Minibinder variants against an Actinomycetes carrier domain-containing protein

A helical methionine, flanked by a serine and a leucine and with aspartates farther out, lay at the centre of the site on this target, a carrier domain-containing protein from Actinomycetes. All structures and binding effects described here were computed, and none was measured in a laboratory.

Target sequence: MNTVEELCTLISSKITWGRGEEPQQLSPDTPLLEQGLLDSLSIMQIVAALDAQAGIVLPDTEIVAANFRSPQALWGVVENIRAGAAL

Starting minibinder, 84 residues: SSSKEVKRAMTRLMPRLAEENSEFAHRLADILIKMVAADEEGMKRALRELISLLEEMIREGDFPPRLLEKIKELREMAKRRLAQ

Here is the predicted structure of the unmutated complex.
Amino acid sequence: MNTVEELCTLISSKITWGRGEEPQQLSPDTPLLEQGLLDSLSIMQIVAALDAQAGIVLPDTEIVAANFRSPQALWGVVENIRAGAAL
Amino acid sequence: SSSKEVKRAMTRLMPRLAEENSEFAHRLADILIKMVAADEEGMKRALRELISLLEEMIREGDFPPRLLEKIKELREMAKRRLAQ
């Protein structure tokens, strides 16, 4: 995973969109929590997908509301983990 | 250590469980969120909830054999952590 746009696609794939609705295109600034797009299951499926698909294991301290407010906020955590792994 | 192992096993089980039974997957996710924020006392309460859920899944779920085996493995991990 190399771009915030790829993260947007991953996040969108874990949201339960309404019956008959097409998945929304998310932007880095989409206010995920304020729009009611995430619940416990979608958050933990995103966490699982980051591990399985991108090899990015979120520490427990990063599984907090602030980091799931938008794709950009979560991307900041992903970038920090990638930077720490490169050291 | 074993708390980290239990949480990671729950996280890895979640997507496969959600494919088979969305309600059990939601309940598992709710417990996992509690574990993320828990101190030791909260962790032990969440582990008891987890064991109860996994036993219900074993008793009442009609899961594929490989998924059922992972559910049973997670139950044993949770029991070992609770006993510490």
């Amino acid at each position: 995973m190399n771009t915030v746009e790829e993260l947007c696609t991953l996040i969108s794939s874990k949201i339960t969109w309404g019956r008959g609705e097409e998945p929304q295109q998310l932007s880095p600034d989409t206010p995920l929590l304020e729009q009611g797009l995430l619940d416990s299951l979608s958050i933990m499926q995103i966490v699982a997908a980051l591990d399985a698909q991108a090899g990015i294991v979120l520490p427990d301290t990063e599984i907090v509301a602030a980091n799931f407010r938008s794709p950009q906020a979560l991307w900041g955590v992903v970038e920090n983990i990638r930077a720490g792994a490169a050291l | 250590s074993s708390s980290k192992e239990v949480k990671r096993a729950m996280t890895r089980l979640m997507p496969r469980l959600a494919e088979e039974n969305s309600e059990f997957a939601h309940r598992l996710a709710d417990i996992l969120i509690k574990m993320v924020a828990a101190d030791e006392e909260g962790m032990k309460r969440a582990l008891r909830e987890l064991i109860s859920l996994l036993e219900e899944m074993i008793r009442e779920g009609d899961f594929p054999p490989r998924l059922l085996e992972k559910i049973k493995e997670l139950r044993e991990m949770a029991k070992r952590r609770l006993a510490q």

The binder met the target with two helices. The first carried Lys7, Arg8 and Arg12 toward the target's Asp60 and Asp51, along with the packing residues Thr11, Met14 and Pro15. The second, from Ala25 to Val36 at the interface, ran across the target's Leu41, Ser40 and Met44 to Ile63. Every swap was made in the binder, and each design was compared with the baseline, meaning the best design up to that point.

Ala29 to Leu with Asp30 to His was predicted to weaken binding greatly. Ala29 had nestled among the target's Ser40, Leu41 and Met44, while Asp30 hydrogen-bonded to that serine. The new design could not be placed reliably. Crowding by leucine and loss of the hydrogen bond were both plausible causes.

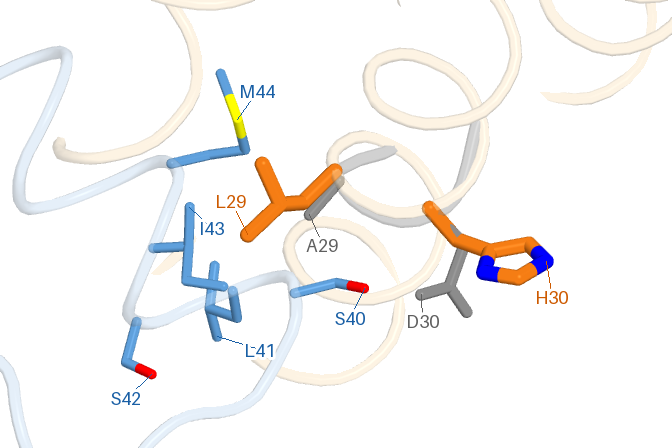
Ala29 to Leu and Asp30 to His are laid onto the baseline pose, with old side chains gray, new ones orange, and target Ser40, Leu41 and Met44 among those in blue. These views use one predicted model apiece and draw its polar contacts as dashes; the text goes by what most predictions agree on, which may be fewer bonds.

Ile33 to Glu, made alone, left the design far less likely to bind, by the model. Isoleucine on the second helix had covered the target's Ser40 and Met44, and no dependable complex emerged with glutamate. Placing a carboxylate against methionine probably cost it hydration without offering a positive partner.

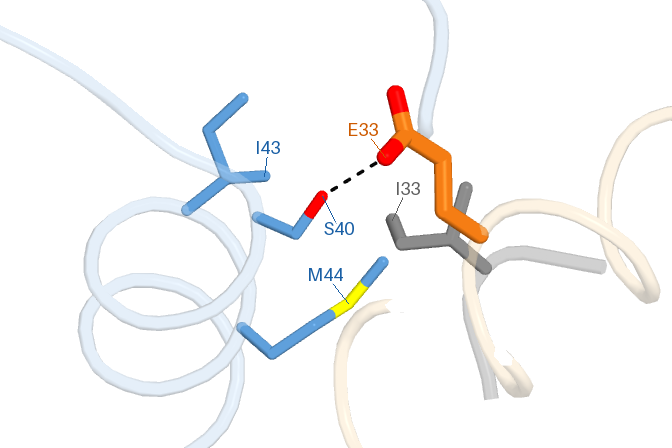
Ile33 to Glu is shown beside target Ser40, Ile43 and Met44.

A design combining Pro15 to Asn and Ala25 to Met was far inferior by the score. Proline had rested on the target's Ala48 and alanine on its Leu41. One compact residue became polar and the other much longer, either of which might have spoiled a close fit, but the pose was too uncertain to tell.

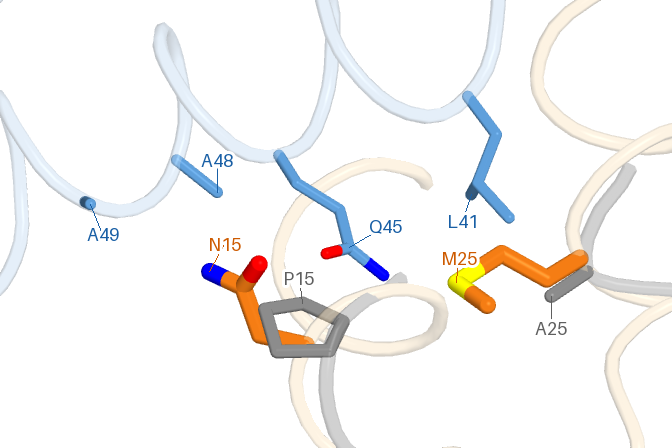
Pro15 to Asn and Ala25 to Met are overlaid on the baseline pose near target Leu41, Gln45 and Ala48.

With Lys7 to Arg and Ala29 to His, predicted affinity was much lower. Lys7 had lain against the target's Asp60 in a salt bridge, and the new design had no trustworthy placement. Since arginine kept the charge, suspicion fell more on the histidine ring, introduced where a methyl group had met the target's Ser40, Leu41 and Met44.

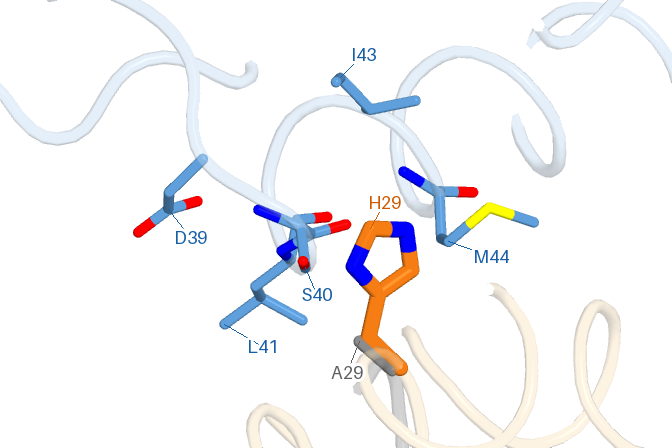
Ala29 to His is superimposed on the baseline pose by target Ser40, Leu41 and Met44.

Arg8 to Lys together with Val36 to Arg was predicted to be damaging. Arg36 kept valine's contacts with the target's Asp60 and Ile63 and added a hydrogen bond to the Ile63 backbone. However, Lys8 did not sustain the salt bridge to target Asp51, and the binder's Lys7 stopped packing against Asp60. These losses apparently outweighed the new bond, and positive charge alone did not preserve the bridge.

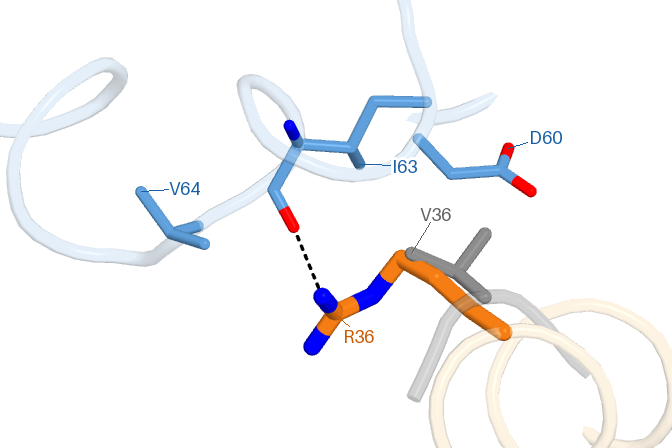
Val36 to Arg appears with target Asp60, Ile63 and Val64.

The model rated Arg12 to Tyr plus Ile33 to His far less likely to bind. The pair removed a cation that had bridged to the target's Asp51 and put a polar ring where isoleucine had covered its Ser40 and Met44. No reliable pose remained to show which mattered more.

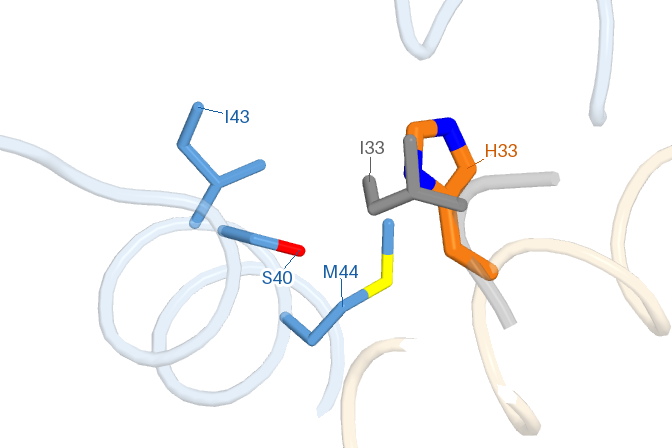
Ile33 to His is drawn against target Ser40, Ile43 and Met44.

Pro15 to Thr and Ala29 to Thr were together predicted to weaken binding sharply. The original residues had fitted against the target's Ala48 and its patch of Ser40, Leu41 and Met44, respectively, and the model could not settle on a new arrangement. Even threonine's modest branch may have been too much at position 29, although losing proline could also have contributed.

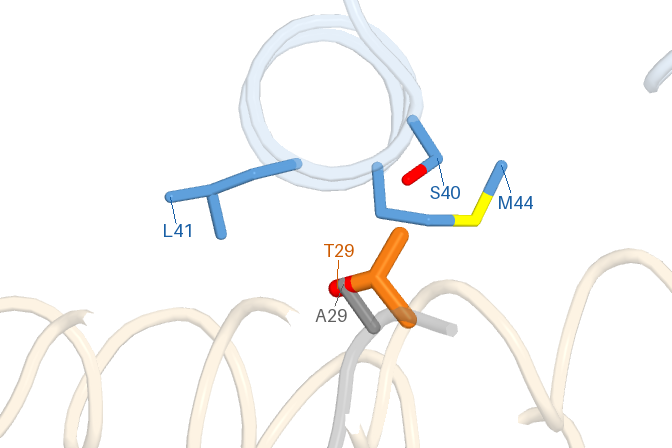
Ala29 to Thr is shown next to target Ser40, Leu41 and Met44.

Predicted affinity was lower for Thr11 to Glu with Arg12 to Tyr. Threonine had sat against the target's Val47 and Ala48, a nonpolar surface presumably ill suited to glutamate, which only grazed target Met44. Tyr12 found no lasting partner to replace target Asp51, and the binder's Lys7 and Pro15 lost packing. Because a pose survived here with Tyr12, His33 seemed the likelier cause of the earlier collapse involving that swap.

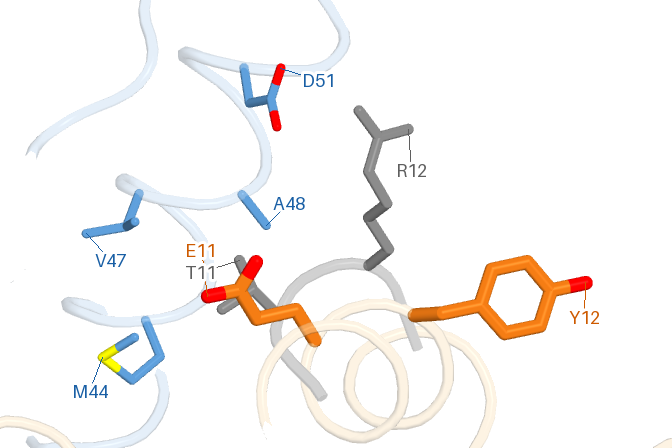
Thr11 to Glu and Arg12 to Tyr appear with target Met44, Val47, Ala48 and Asp51.

Thr11 to Val with Ala37 to His was superior by the score and became the baseline. Valine, similar to threonine in shape but without the hydroxyl, stayed against the target's Ala48, though no longer its Val47. In the loop after the second helix, where alanine had made no stable contact, His37 hydrogen-bonded to the backbone of target Ile63. Either swap could have supplied the gain, which came despite the binder's Pro15 loosening from Ala48.

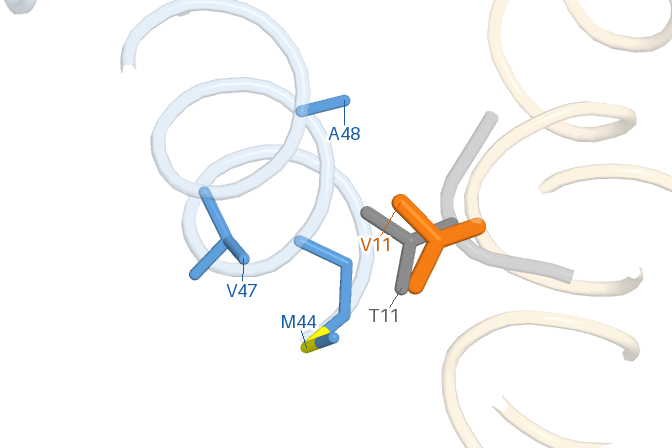
Thr11 to Val is seen beside target Met44, Val47 and Ala48.

His26 to Leu and Asp30 to Asn were predicted to be highly damaging as a pair. Histidine had hydrogen-bonded to the target's Asp39 and leaned on its Leu41, whereas leucine merely brushed both. Asn30 retained the bond to target Ser40, although the binder's Ile33 lost its contact there. The contacts pointed toward the missing histidine, without excluding a cost from neutralizing Asp30.

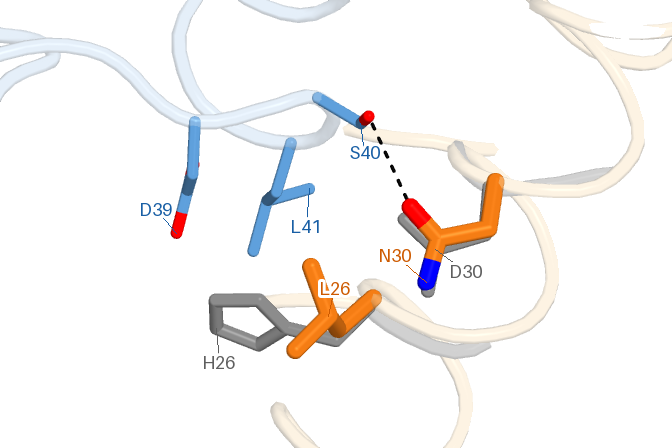
His26 to Leu and Asp30 to Asn are shown with target Asp39, Ser40 and Leu41.

Lys7 to Arg combined with Pro15 to Tyr was far inferior by the score. In the baseline, Lys7 paired with the target's Asp60 and Pro15 only skimmed its Gln45 and Ala48. The new design had no convincing pose. Such light contacts hardly explained the drop, though a large ring may have lacked room or changed the local shape of the first helix.

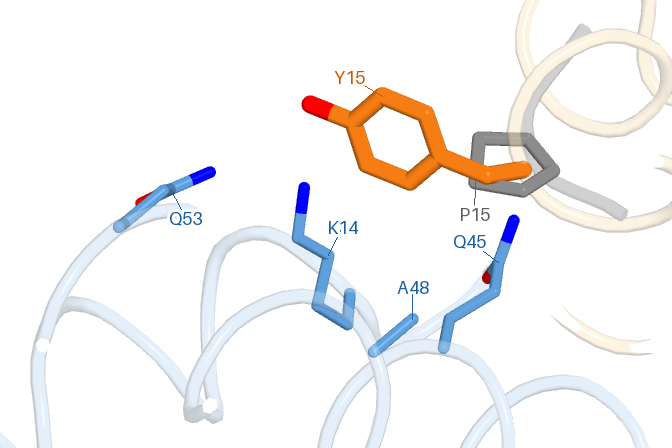
Pro15 to Tyr is drawn among target Lys14, Gln45, Ala48 and Gln53.

Val11 to Asn with Ile33 to Leu gave much lower predicted affinity. Asn11 still met the target's Ala48, and Leu33 kept target Ser40 but lost Met44. The contact changes were small for so large an effect. An amide on a nonpolar surface and altered branching beside the methionine were both possible penalties.

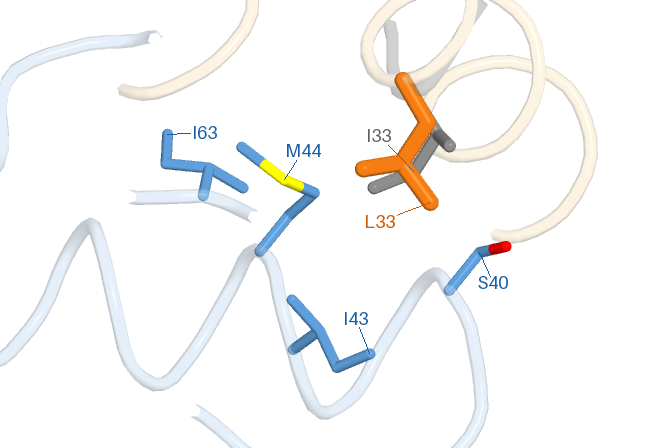
Ile33 to Leu appears near target Ser40, Ile43, Met44 and Ile63.

After Ala25 to Thr and Asp30 to Leu, the design was far less likely to bind, by the model. Threonine added bulk where alanine had touched the target's Leu41, and leucine's side chain could not reproduce the hydrogen bond to target Ser40. With the binder's placement unresolved, both explanations remained inferences.

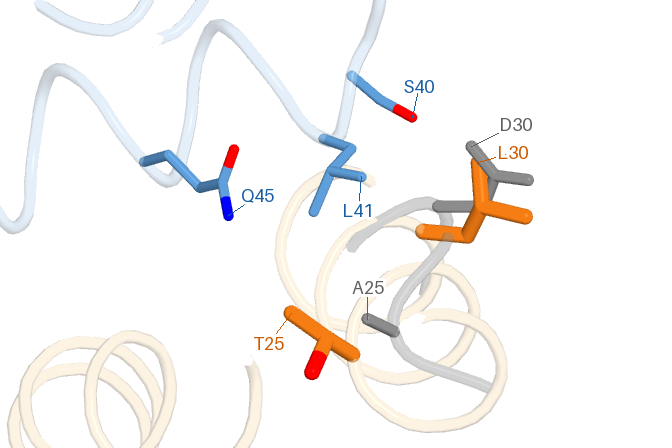
Ala25 to Thr and Asp30 to Leu are shown by target Ser40, Leu41 and Gln45.

Met14 to Leu with Leu32 to Tyr was predicted to strengthen binding greatly, and both swaps were carried forward. Leu14 kept the target's Leu41 and Met44 and also reached Gln45, while Tyr32 laid a ring against the same methionine. Elsewhere, the binder's Arg8, Val11 and Pro15 gained packing against target Val57, Val47 and Ala48, respectively. In exchange, Ala25 left target Leu41, His26 lost its bond to target Asp39, and Ile33 left Met44. The pair seemed to reseat the interface in favor of the first helix, and neither swap could be credited alone.

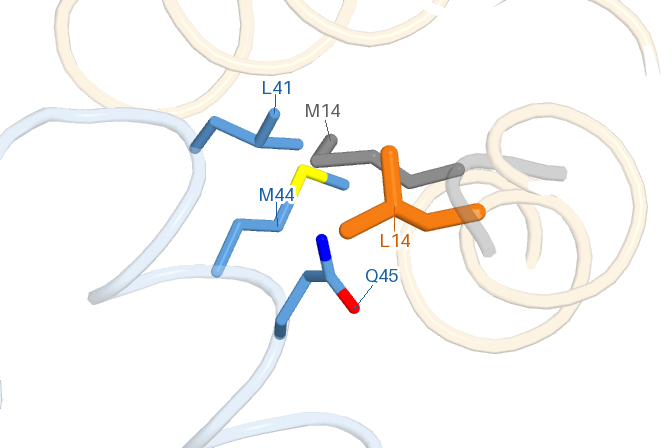
Met14 to Leu is pictured with target Leu41, Met44 and Gln45.

On its own, Ala29 to Arg was predicted to be severely damaging. Alanine's close fit against the target's Ser40, Leu41 and Met44 gave way to a complex the model could not define. This design isolated the position and agreed with those carrying leucine, histidine or threonine there, suggesting room for little more than a methyl group.

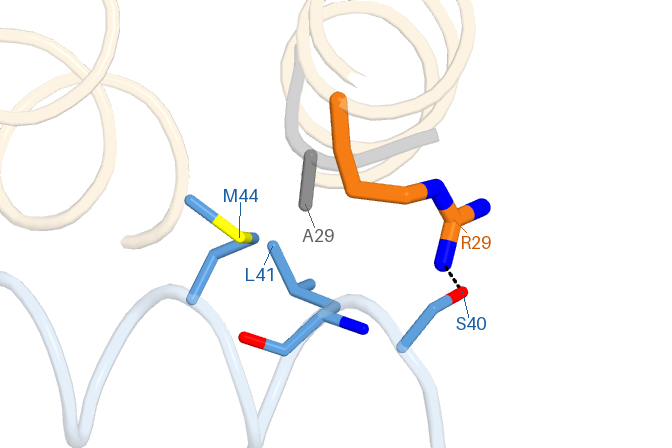
Ala29 to Arg is shown against target Ser40, Leu41 and Met44.

Predicted affinity was higher with Tyr32 to Trp, which joined the baseline. Tyrosine had engaged only the target's Met44, whereas tryptophan spread across Ile43, Met44, Val47 and Ile63. The broader indole probably covered this hydrophobic patch more completely, outweighing the loss of packing between the binder's Lys7 and target Asp60.

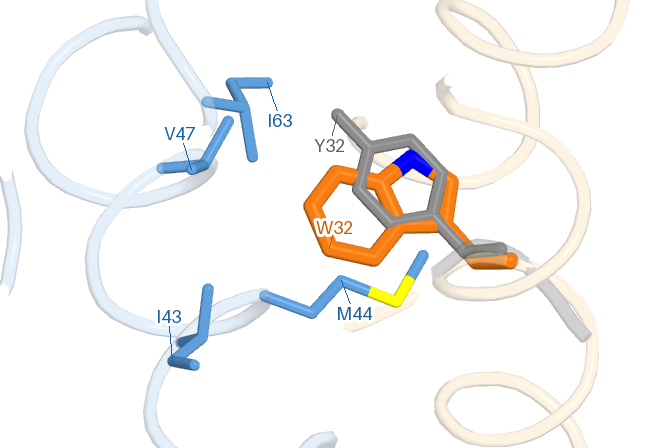
Tyr32 to Trp is drawn with target Ile43, Met44, Val47 and Ile63.

Arg8 to Glu with Trp32 to Tyr was inferior by the score. Arginine had formed a salt bridge with the target's Asp51 and lain against its Val57, and glutamate, now like-charged with the aspartate, held neither. Tyr32 again reached only target Met44, with which the binder's Leu28 lost contact. Undoing the tryptophan was already expected to cost affinity, so the share due to charge reversal stayed unclear.

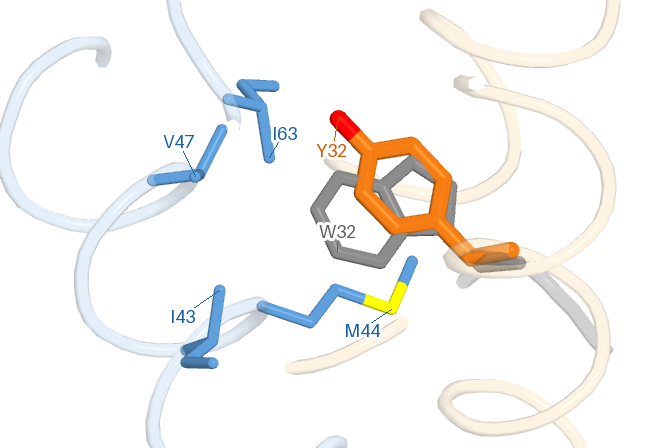
Trp32 to Tyr is shown beside target Ile43, Met44, Val47 and Ile63.

The best design overall carried Thr11 to Val, Met14 to Leu, Leu32 to Trp and Ala37 to His. It was far superior to the start by the score, and its interface was modelled with confidence.

Final sequence: SSSKEVKRAMVRLLPRLAEENSEFAHRLADIWIKMVHADEEGMKRALRELISLLEEMIREGDFPPRLLEKIKELREMAKRRLAQ

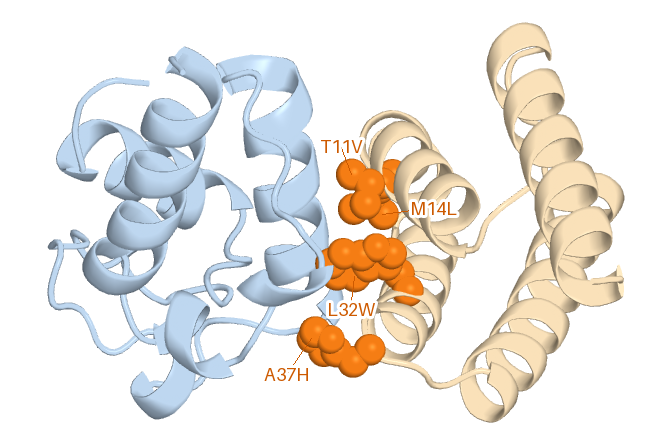
The whole final complex is shown with the target pale blue, the binder pale orange and side chains that differ from the start as orange spheres.

The predictions favored a close hydrophobic fit around the target's Met44. On the binder, that meant a broad aromatic at position 32, where tryptophan beat tyrosine, alanine at 29 and isoleucine at 33, each supported by a single swap. Leu14 against target Leu41 and Met44, and Val11 against target Val47 and Ala48, were favored only within pairs. The binder's Pro15, Leu28 and Val36 completed the packing.

Around that core, the predictions favored keeping the binder's Lys7, Arg8 and Arg12 opposite target Asp60 and Asp51, His26 on target Leu41, a hydrogen-bonding residue at 30 for target Ser40, and His37 reaching the backbone of target Ile63. They disfavored extra bulk at binder position 29 and a negative charge at 33. On the less certain evidence of paired swaps, they also argued against glutamate or asparagine at 11, replacing Pro15 or His26, enlarging Ala25, and giving up the salt bridges to the target's Asp51.